A glycine, with no side chain to cover its backbone, sits at the start of a helix in the site examined on large ribosomal subunit protein uL13. Around it lie aliphatic side chains, bordered by lysines and arginines.

The target had this sequence: MSTYTPKAGDVTRTWHVIDATDVVLGRLAVQAANLLRGKHKPTFAPHVDGGDFVVIINAEKVAISGNKREGKFLYHHSGHPGGLKSRSVGEVLDKNPDRLVEKAIVGMLPKNKLGRAISSKLKVYAGPNHPHAAQQPVPFEIKQVAQ

The starting design, an 86-residue minibinder, had this one: DEEDYIYEIFYFLKDNLKDAYYFLQEEEEDSKEEKLQDLENFFNFVIDLFKEEAEERGLEDSEAYQEAKEKLRRQYELYEEEIKNQ

Predicted starting complex, target first:
């Protein structure tokens, strides 16, 4: 008499959408990777692709950590107080913010076939729109550090 | 100035490494091994990005970049040690 074992394809996957507006990159990367890996699920196992799909929107608006401190730092380094404005991660690094956010999140995943399979469930968009409405993604709010 | 650019990137990366560390420390359900692996993965991303930015500007051999890279590594090692000692 054989024991029934569900196939990997029987895993129920949820789609999540994360608005990256004003979210710090490091916090975004860790939490999005947790969803992709399935760490939020009680059935999590590190060798199994049991995670969810993650859609990131507004990647262009990802915060640079310490905007207040950046203002002070820029004033000190430039020697000039002026009209300060928020700077995006793309402006600091002169890079496409959607590619940067994707790279940060993928970097949190295993560097093997499993990690490559997990990374295929990540979709990153620079602006507010995405083409996955049919999948009914559920908003996920990034947890802030208590400070 | 090219040195100012190196320091601007350094402080951005330093703040992001710190934020990732604080988040990992607040995840009560994670084992030490999971926290250490996640910290290492994020640090590797940070260092690879810093190297890429320095290389794009021809600054990979500059004193400013090498000193800043070492400061990031020391910060990572402090966080790593703190997790190991919990």
């Amino acid at each position: 008499m054989s024991t029934y074992t569900p196939k990997a394809g029987d895993v129920t996957r949820t789609w999540h959408v994360i608005d990256a507006t004003d979210v710090v990159l490091g916090r975004l990367a860790v939490q999005a990777a947790n969803l992709l890996r399935g760490k939020h699920k009680p059935t999590f196992a590190p060798h199994v692709d049991g995670g969810d799909f993650v859609v990131i929107i507004n990647a262009e608006k990802v915060a640079i950590s310490g905007n207040k401190r950046e203002g002070k730092f820029l004033y000190h380094h430039s020697g000039h107080p002026g009209g300060l404005k928020s700077r995006s991660v793309g402006e600091v690094l002169d890079k496409n913010p959607d590619r940067l956010v994707e790279k940060a999140i993928v970097g949190m995943l295993p560097k093997n076939k499993l990690g490559r399979a997990i990374s295929s469930k990540l979709k990153v968009y620079a602006g507010p729109n995405h083409p996955h409405a049919a999948q009914q993604p559920v908003p996920f709010e990034i947890k802030q550090v208590a400070q | 100035d090219e040195e100012d650019y190196i320091y601007e990137i350094f402080y951005f990366l330093k703040d992001n490494l710190k934020d990732a560390y604080y988040f990992l420390q607040e995840e009560e359900e994670d084992s030490k091994e999971e926290k250490l692996q996640d910290l290492e993965n994020f640090f590797n991303f940070v260092i690879d990005l810093f190297k890429e930015e320095a290389e794009e500007r021809g600054l990979e051999d500059s004193e400013a970049y090498q000193e800043a890279k070492e400061k990031l590594r020391r910060q990572y090692e402090l966080y790593e040690e703190e997790i190991k000692n919990q």

The binder lay across this glycine, Gly26, and its surroundings using its first two helices. Each mutant was built on the best design so far, the template, and compared with it. All structures and effects on binding were computed, not measured.

The F42Q mutant ranked far worse than the template. Phe42, in the binder's second helix, had rested against the target's Gly26 and Met108, whereas with glutamine no reliable complex was predicted. A flat ring can lie close over a glycine, and a flexible polar amide was probably a poor substitute.

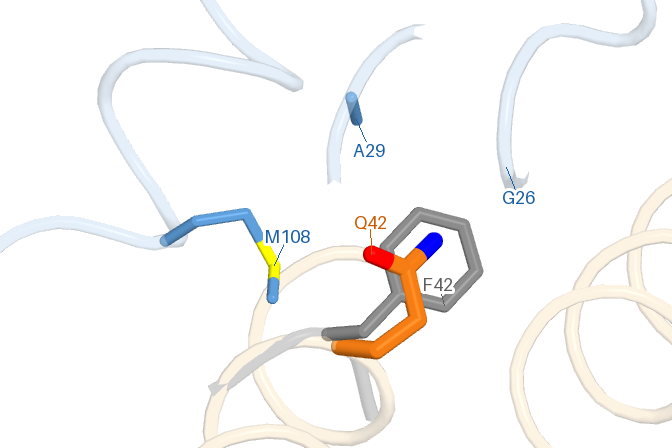
F42Q laid onto the template's pose, with the old side chain gray, the new one orange and target residues Gly26, Ala29 and Met108 blue. Throughout, dashed lines are the polar contacts of just the one model drawn; the discussion ignores those that don't recur across predictions.

L24I came out ahead in the prediction and became the template. Leu24, in the first helix, had only grazed the target's Val30, but isoleucine settled against it, perhaps because branching nearer the backbone placed its bulk better. The binder's Tyr11 also gained contact with target His77.

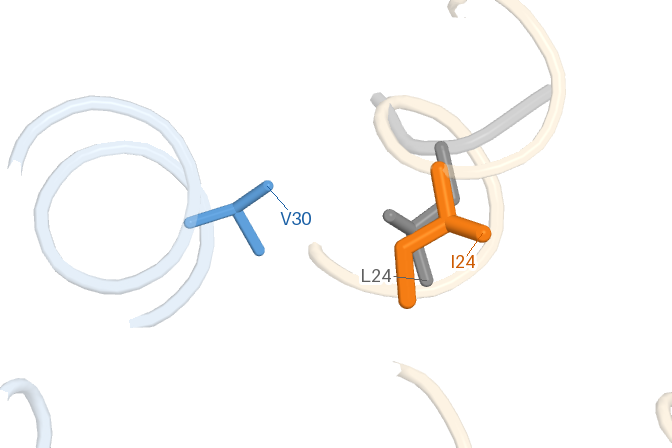
L24I beside target Val30.

The double mutant F12A/A20R scored far below the template. In the first helix, Phe12 had touched the target's Ile64, Val89 and Leu93, and Ala20 had faced Gly26; the mutant could not be placed with confidence. Either an emptied hydrophobic patch or an arginine crowding the glycine could have been responsible.

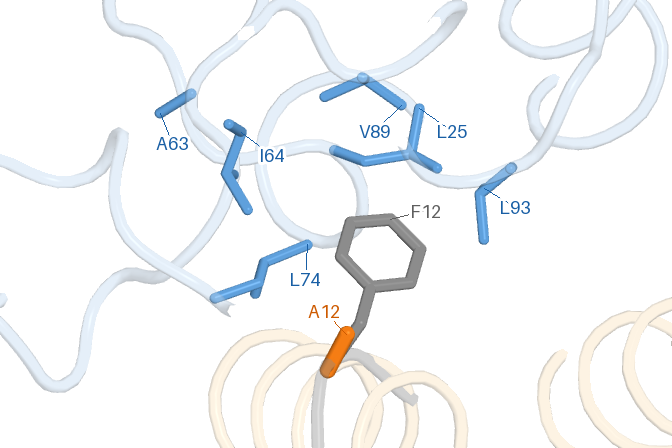
F12A laid onto the template's pose, among target residues including Ile64, Val89 and Leu93.

R57Q also ranked far lower. Arg57, in the second helix, had only brushed the target's Asp94, yet the mutant had no dependable binding mode. So faint a contact did not explain the result.

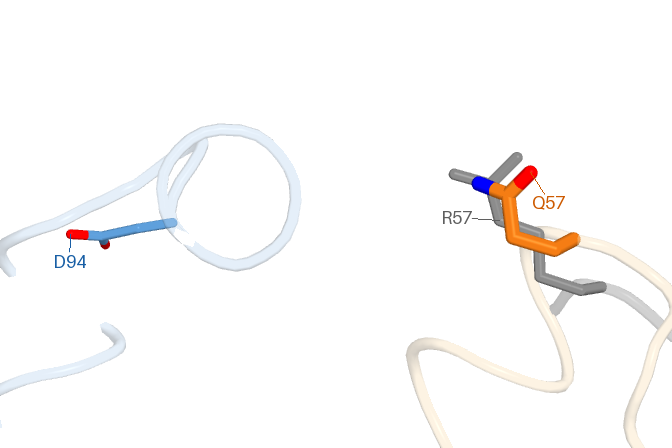
R57Q near target Asp94.

With F45N, the design fell far behind in the prediction. Phe45, in the second helix, had nestled among the target's Leu25, Leu100, Lys103 and Ala104, while asparagine left the placement uncertain. A short polar side chain presumably could not cover this largely nonpolar surface.

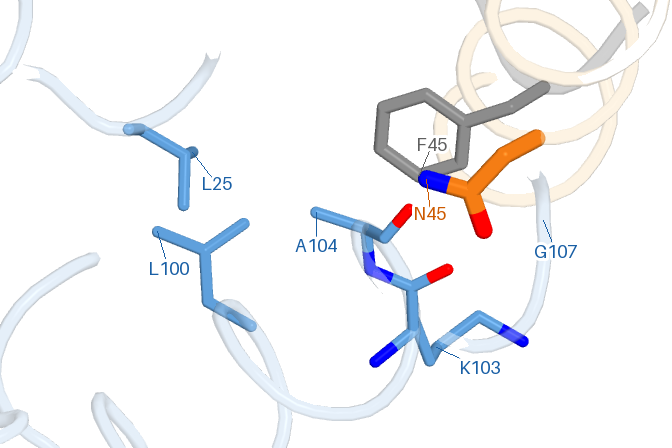
F45N with target Leu25, Leu100, Lys103 and Ala104.

F12I ranked worse than the template. Isoleucine kept the contact with the target's Ile64 and picked up Val92, but gave up Val89 and Leu93. Hydrophobicity alone seemed insufficient here, where the reach and breadth of an aromatic ring apparently mattered.

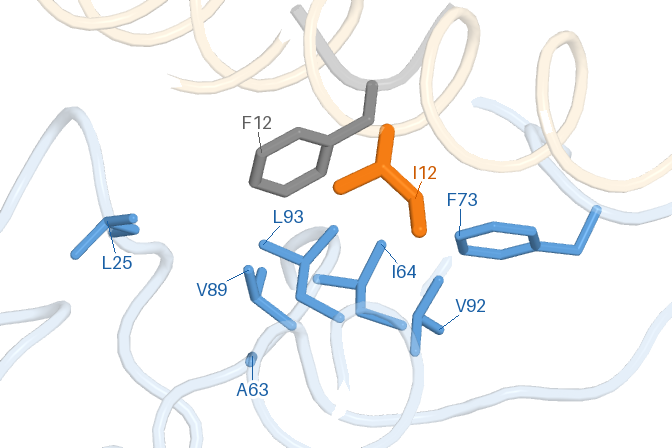
F12I with target Ile64, Val89, Val92 and Leu93.

N41S and F45W together scored far below the template. Asn41, a turn from Phe45, had leaned on the target's Met108 and hydrogen-bonded to its backbone, and the mutant yielded no trustworthy complex. Serine may have been too short for that bond, or tryptophan too large for the space by Leu100 and Ala104; the swaps were not separated.

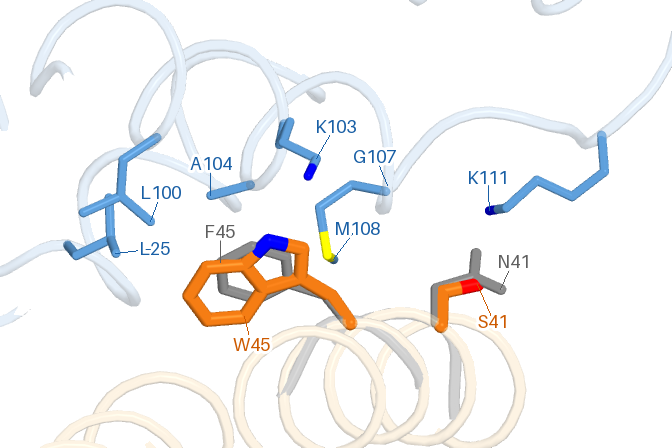
F45W and N41S laid onto the template's pose, near target Leu100, Ala104 and Met108.

D38F came out behind in the prediction. Asp38, in the second helix, had formed a salt bridge with the target's Arg37 and touched Met108. Phenylalanine touched both but could not pair with the charge, and binder Tyr11 lost His77. This basic edge appeared to suit an acid better than added nonpolar surface.

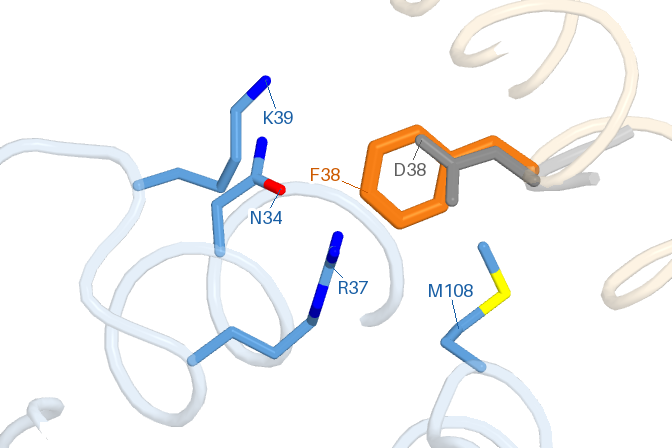
D38F with target Arg37, Lys39 and Met108.

The E34D/F45I mutant ranked far worse. Glu34, in the second helix, had lain just within reach of the target's Lys39 and Phe44, and no convincing pose emerged after the swaps. Losing the well-embedded Phe45 ring was the likelier cause, although the shortened acid could not be excluded.

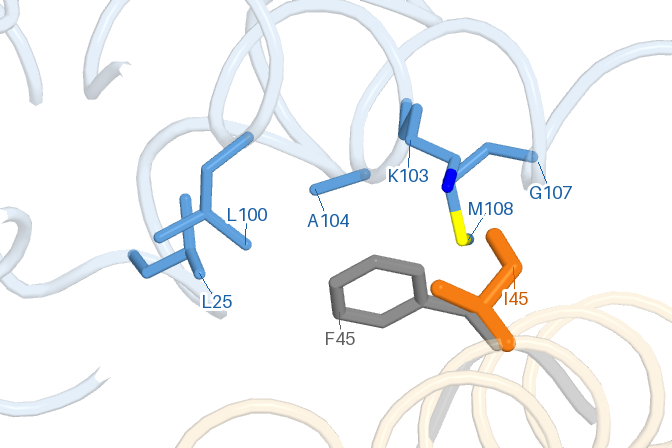
F45I laid onto the template's pose, with target Leu25, Leu100, Lys103 and Ala104.

Y11N scored below the template. Tyr11, in the first helix, had rested against the target's His77, whereas asparagine found no lasting partner, and binder Phe45 lost touch with Leu100. The larger ring may have helped to steady the binder across the site.

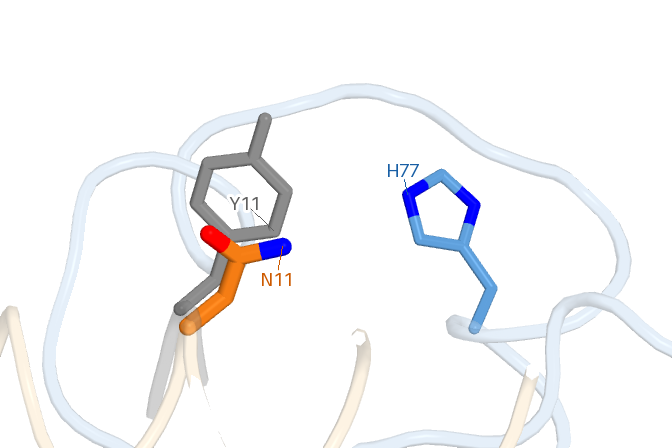
Y11N near target His77.

Combining F12W with E56Q gave a mutant that ranked far higher and became the template. Trp12 retained the target's Ile64, Val89 and Leu93, extended to Leu25, and hydrogen-bonded to the backbone at Ala63 and Ile64. An indole offers both a broader face than a phenyl ring and an NH donor. In the second helix, Gln56 replaced a salt bridge to target Lys95 with a hydrogen bond. Elsewhere, binder Tyr5 bonded to the Val92 backbone and Glu26 reached Ala146, while Tyr11 left His77. The contacts pointed to tryptophan, but this mutant alone could not apportion the gain.

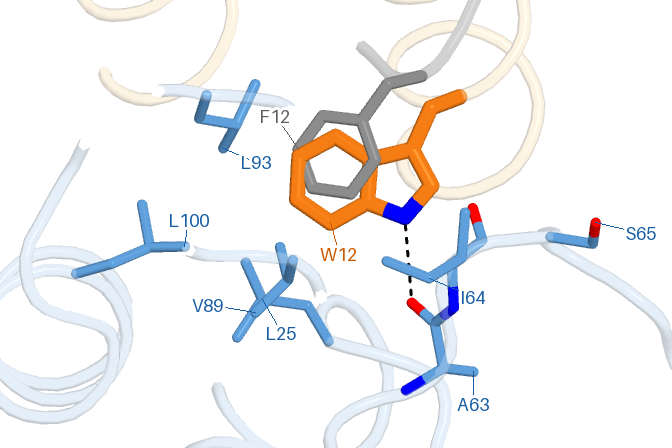
F12W with target Leu25, Ala63, Ile64, Val89 and Leu93.

D19F came out far behind in the prediction. Asp19, in the first helix, had made a salt bridge and a backbone hydrogen bond with the target's Arg27. Phenylalanine still touched Val24 and Arg27 and added Gln147, but could form neither polar link, and the extra nonpolar contact apparently did not compensate.

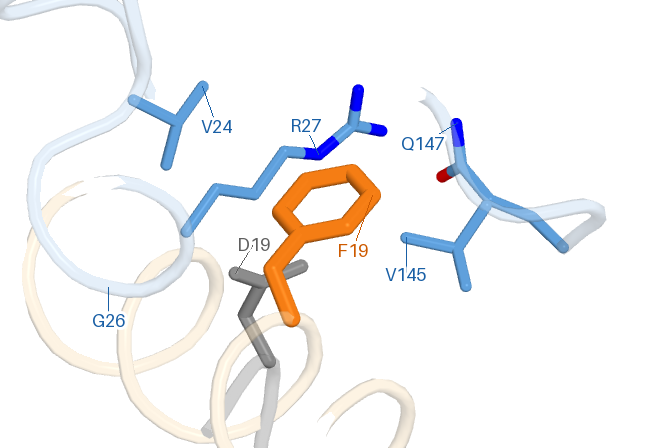
D19F with target Val24, Arg27 and Gln147.

F23A scored above the template and replaced it. Phe23, late in the first helix, had spread over the target's Val30, Gln31 and Lys143; alanine sat against Arg27 and Val30. Binder Glu26 gained a salt bridge with Arg27, Glu27 a hydrogen bond to Asn34, and Arg57 one to the Val92 backbone, although Tyr5 lost its bond there and Asp19 loosened its hold on Arg27. Removing the ring may have let the helix seat more favorably.

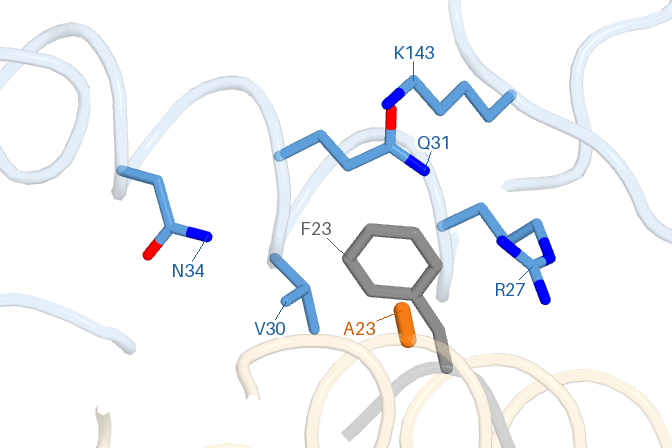
F23A with target Arg27, Val30, Gln31 and Lys143.

A23W ranked far lower than this template. Tryptophan kept the target's Arg27 and Val30 and reached Gln31, Lys143 and Gln144, but the binder shifted, breaking its Glu26 salt bridge and Arg57 backbone bond. Bulk here seemed to gain local contact at the expense of the overall fit.

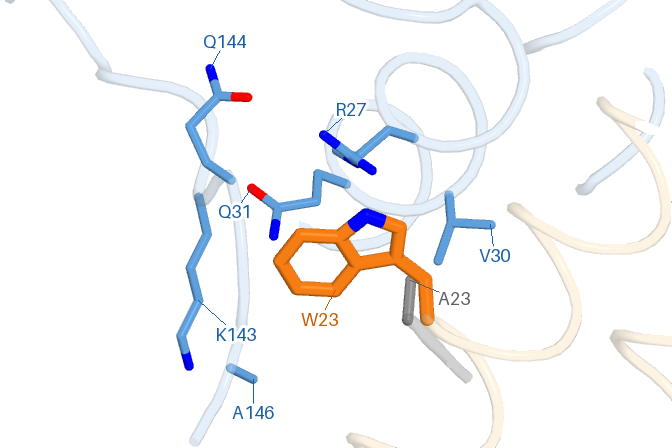
A23W with target Arg27, Val30, Gln31, Lys143 and Gln144.

The I9W/E27S mutant ranked about level with the template, which was retained. In the first helix, Trp9 exchanged isoleucine's contact with target Leu93 for Ser88, Val89 and Val92, hydrogen-bonding to the serine. In the following loop, Ser27 lost the bond to Asn34. The binder moved, bringing its Tyr5 and Glu8 to Ser88 but parting Trp12 from Leu93, and Leu49 and Glu52 from Lys95. Gains and losses may have cancelled.

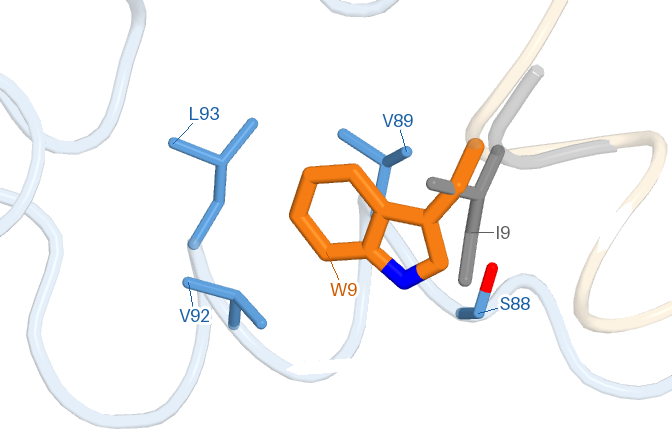
I9W with target Ser88, Val89, Val92 and Leu93.

Q56E scored on a par with the template and was not carried forward. Gln56 had hydrogen-bonded to the target's Lys95 and the Leu93 backbone; glutamate restored the salt bridge to Lys95, while binder Glu52 lost its own. Since this reversal made little difference, the earlier gain from F12W/E56Q most likely came from the tryptophan.

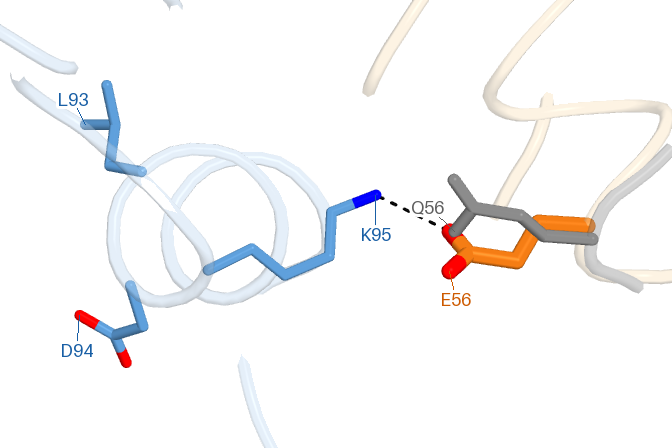
Q56E with target Leu93, Asp94 and Lys95.

The best design carried F12W, F23A, L24I and E56Q. It ranked far above the starting design, and its interface was predicted with confidence.

Its sequence was: DEEDYIYEIFYWLKDNLKDAYYAIQEEEEDSKEEKLQDLENFFNFVIDLFKEEAEQRGLEDSEAYQEAKEKLRRQYELYEEEIKNQ

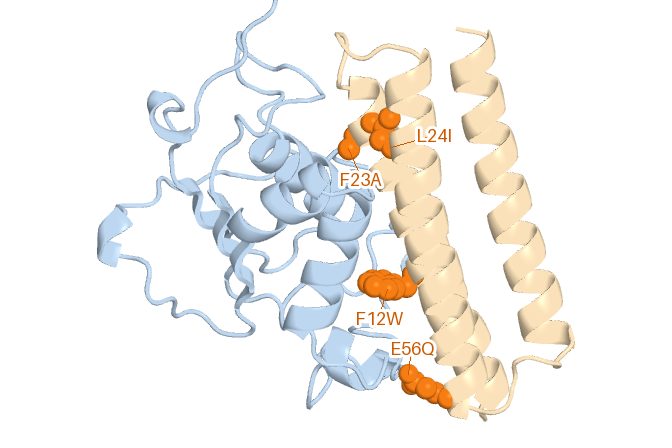
The final complex, with the target pale blue, the binder pale orange and side chains differing from the start as orange spheres.

Taken together, the predictions favored an interface carried by three aromatic binder residues: tryptophan at position 12, spanning the target's Leu25, Ile64, Val89 and Leu93 and bonding to nearby backbone; phenylalanine at 42, over Gly26 and Met108; and phenylalanine at 45, against Leu25, Leu100 and Ala104. Facing target Val30, they preferred a small side chain at 23 and isoleucine at 24. Along the basic rim, aspartate did better than phenylalanine at 19 and 38, while position 56 accepted either glutamine or glutamate beside Lys95. Tyr11 and Arg57 were better kept when tested, although the former's His77 contact did not persist and the latter's role was unclear. The changes to avoid, by these predictions, were shrinking the aromatic anchors or making them polar, placing a large ring at 23, and trading the rim aspartates for hydrophobic bulk.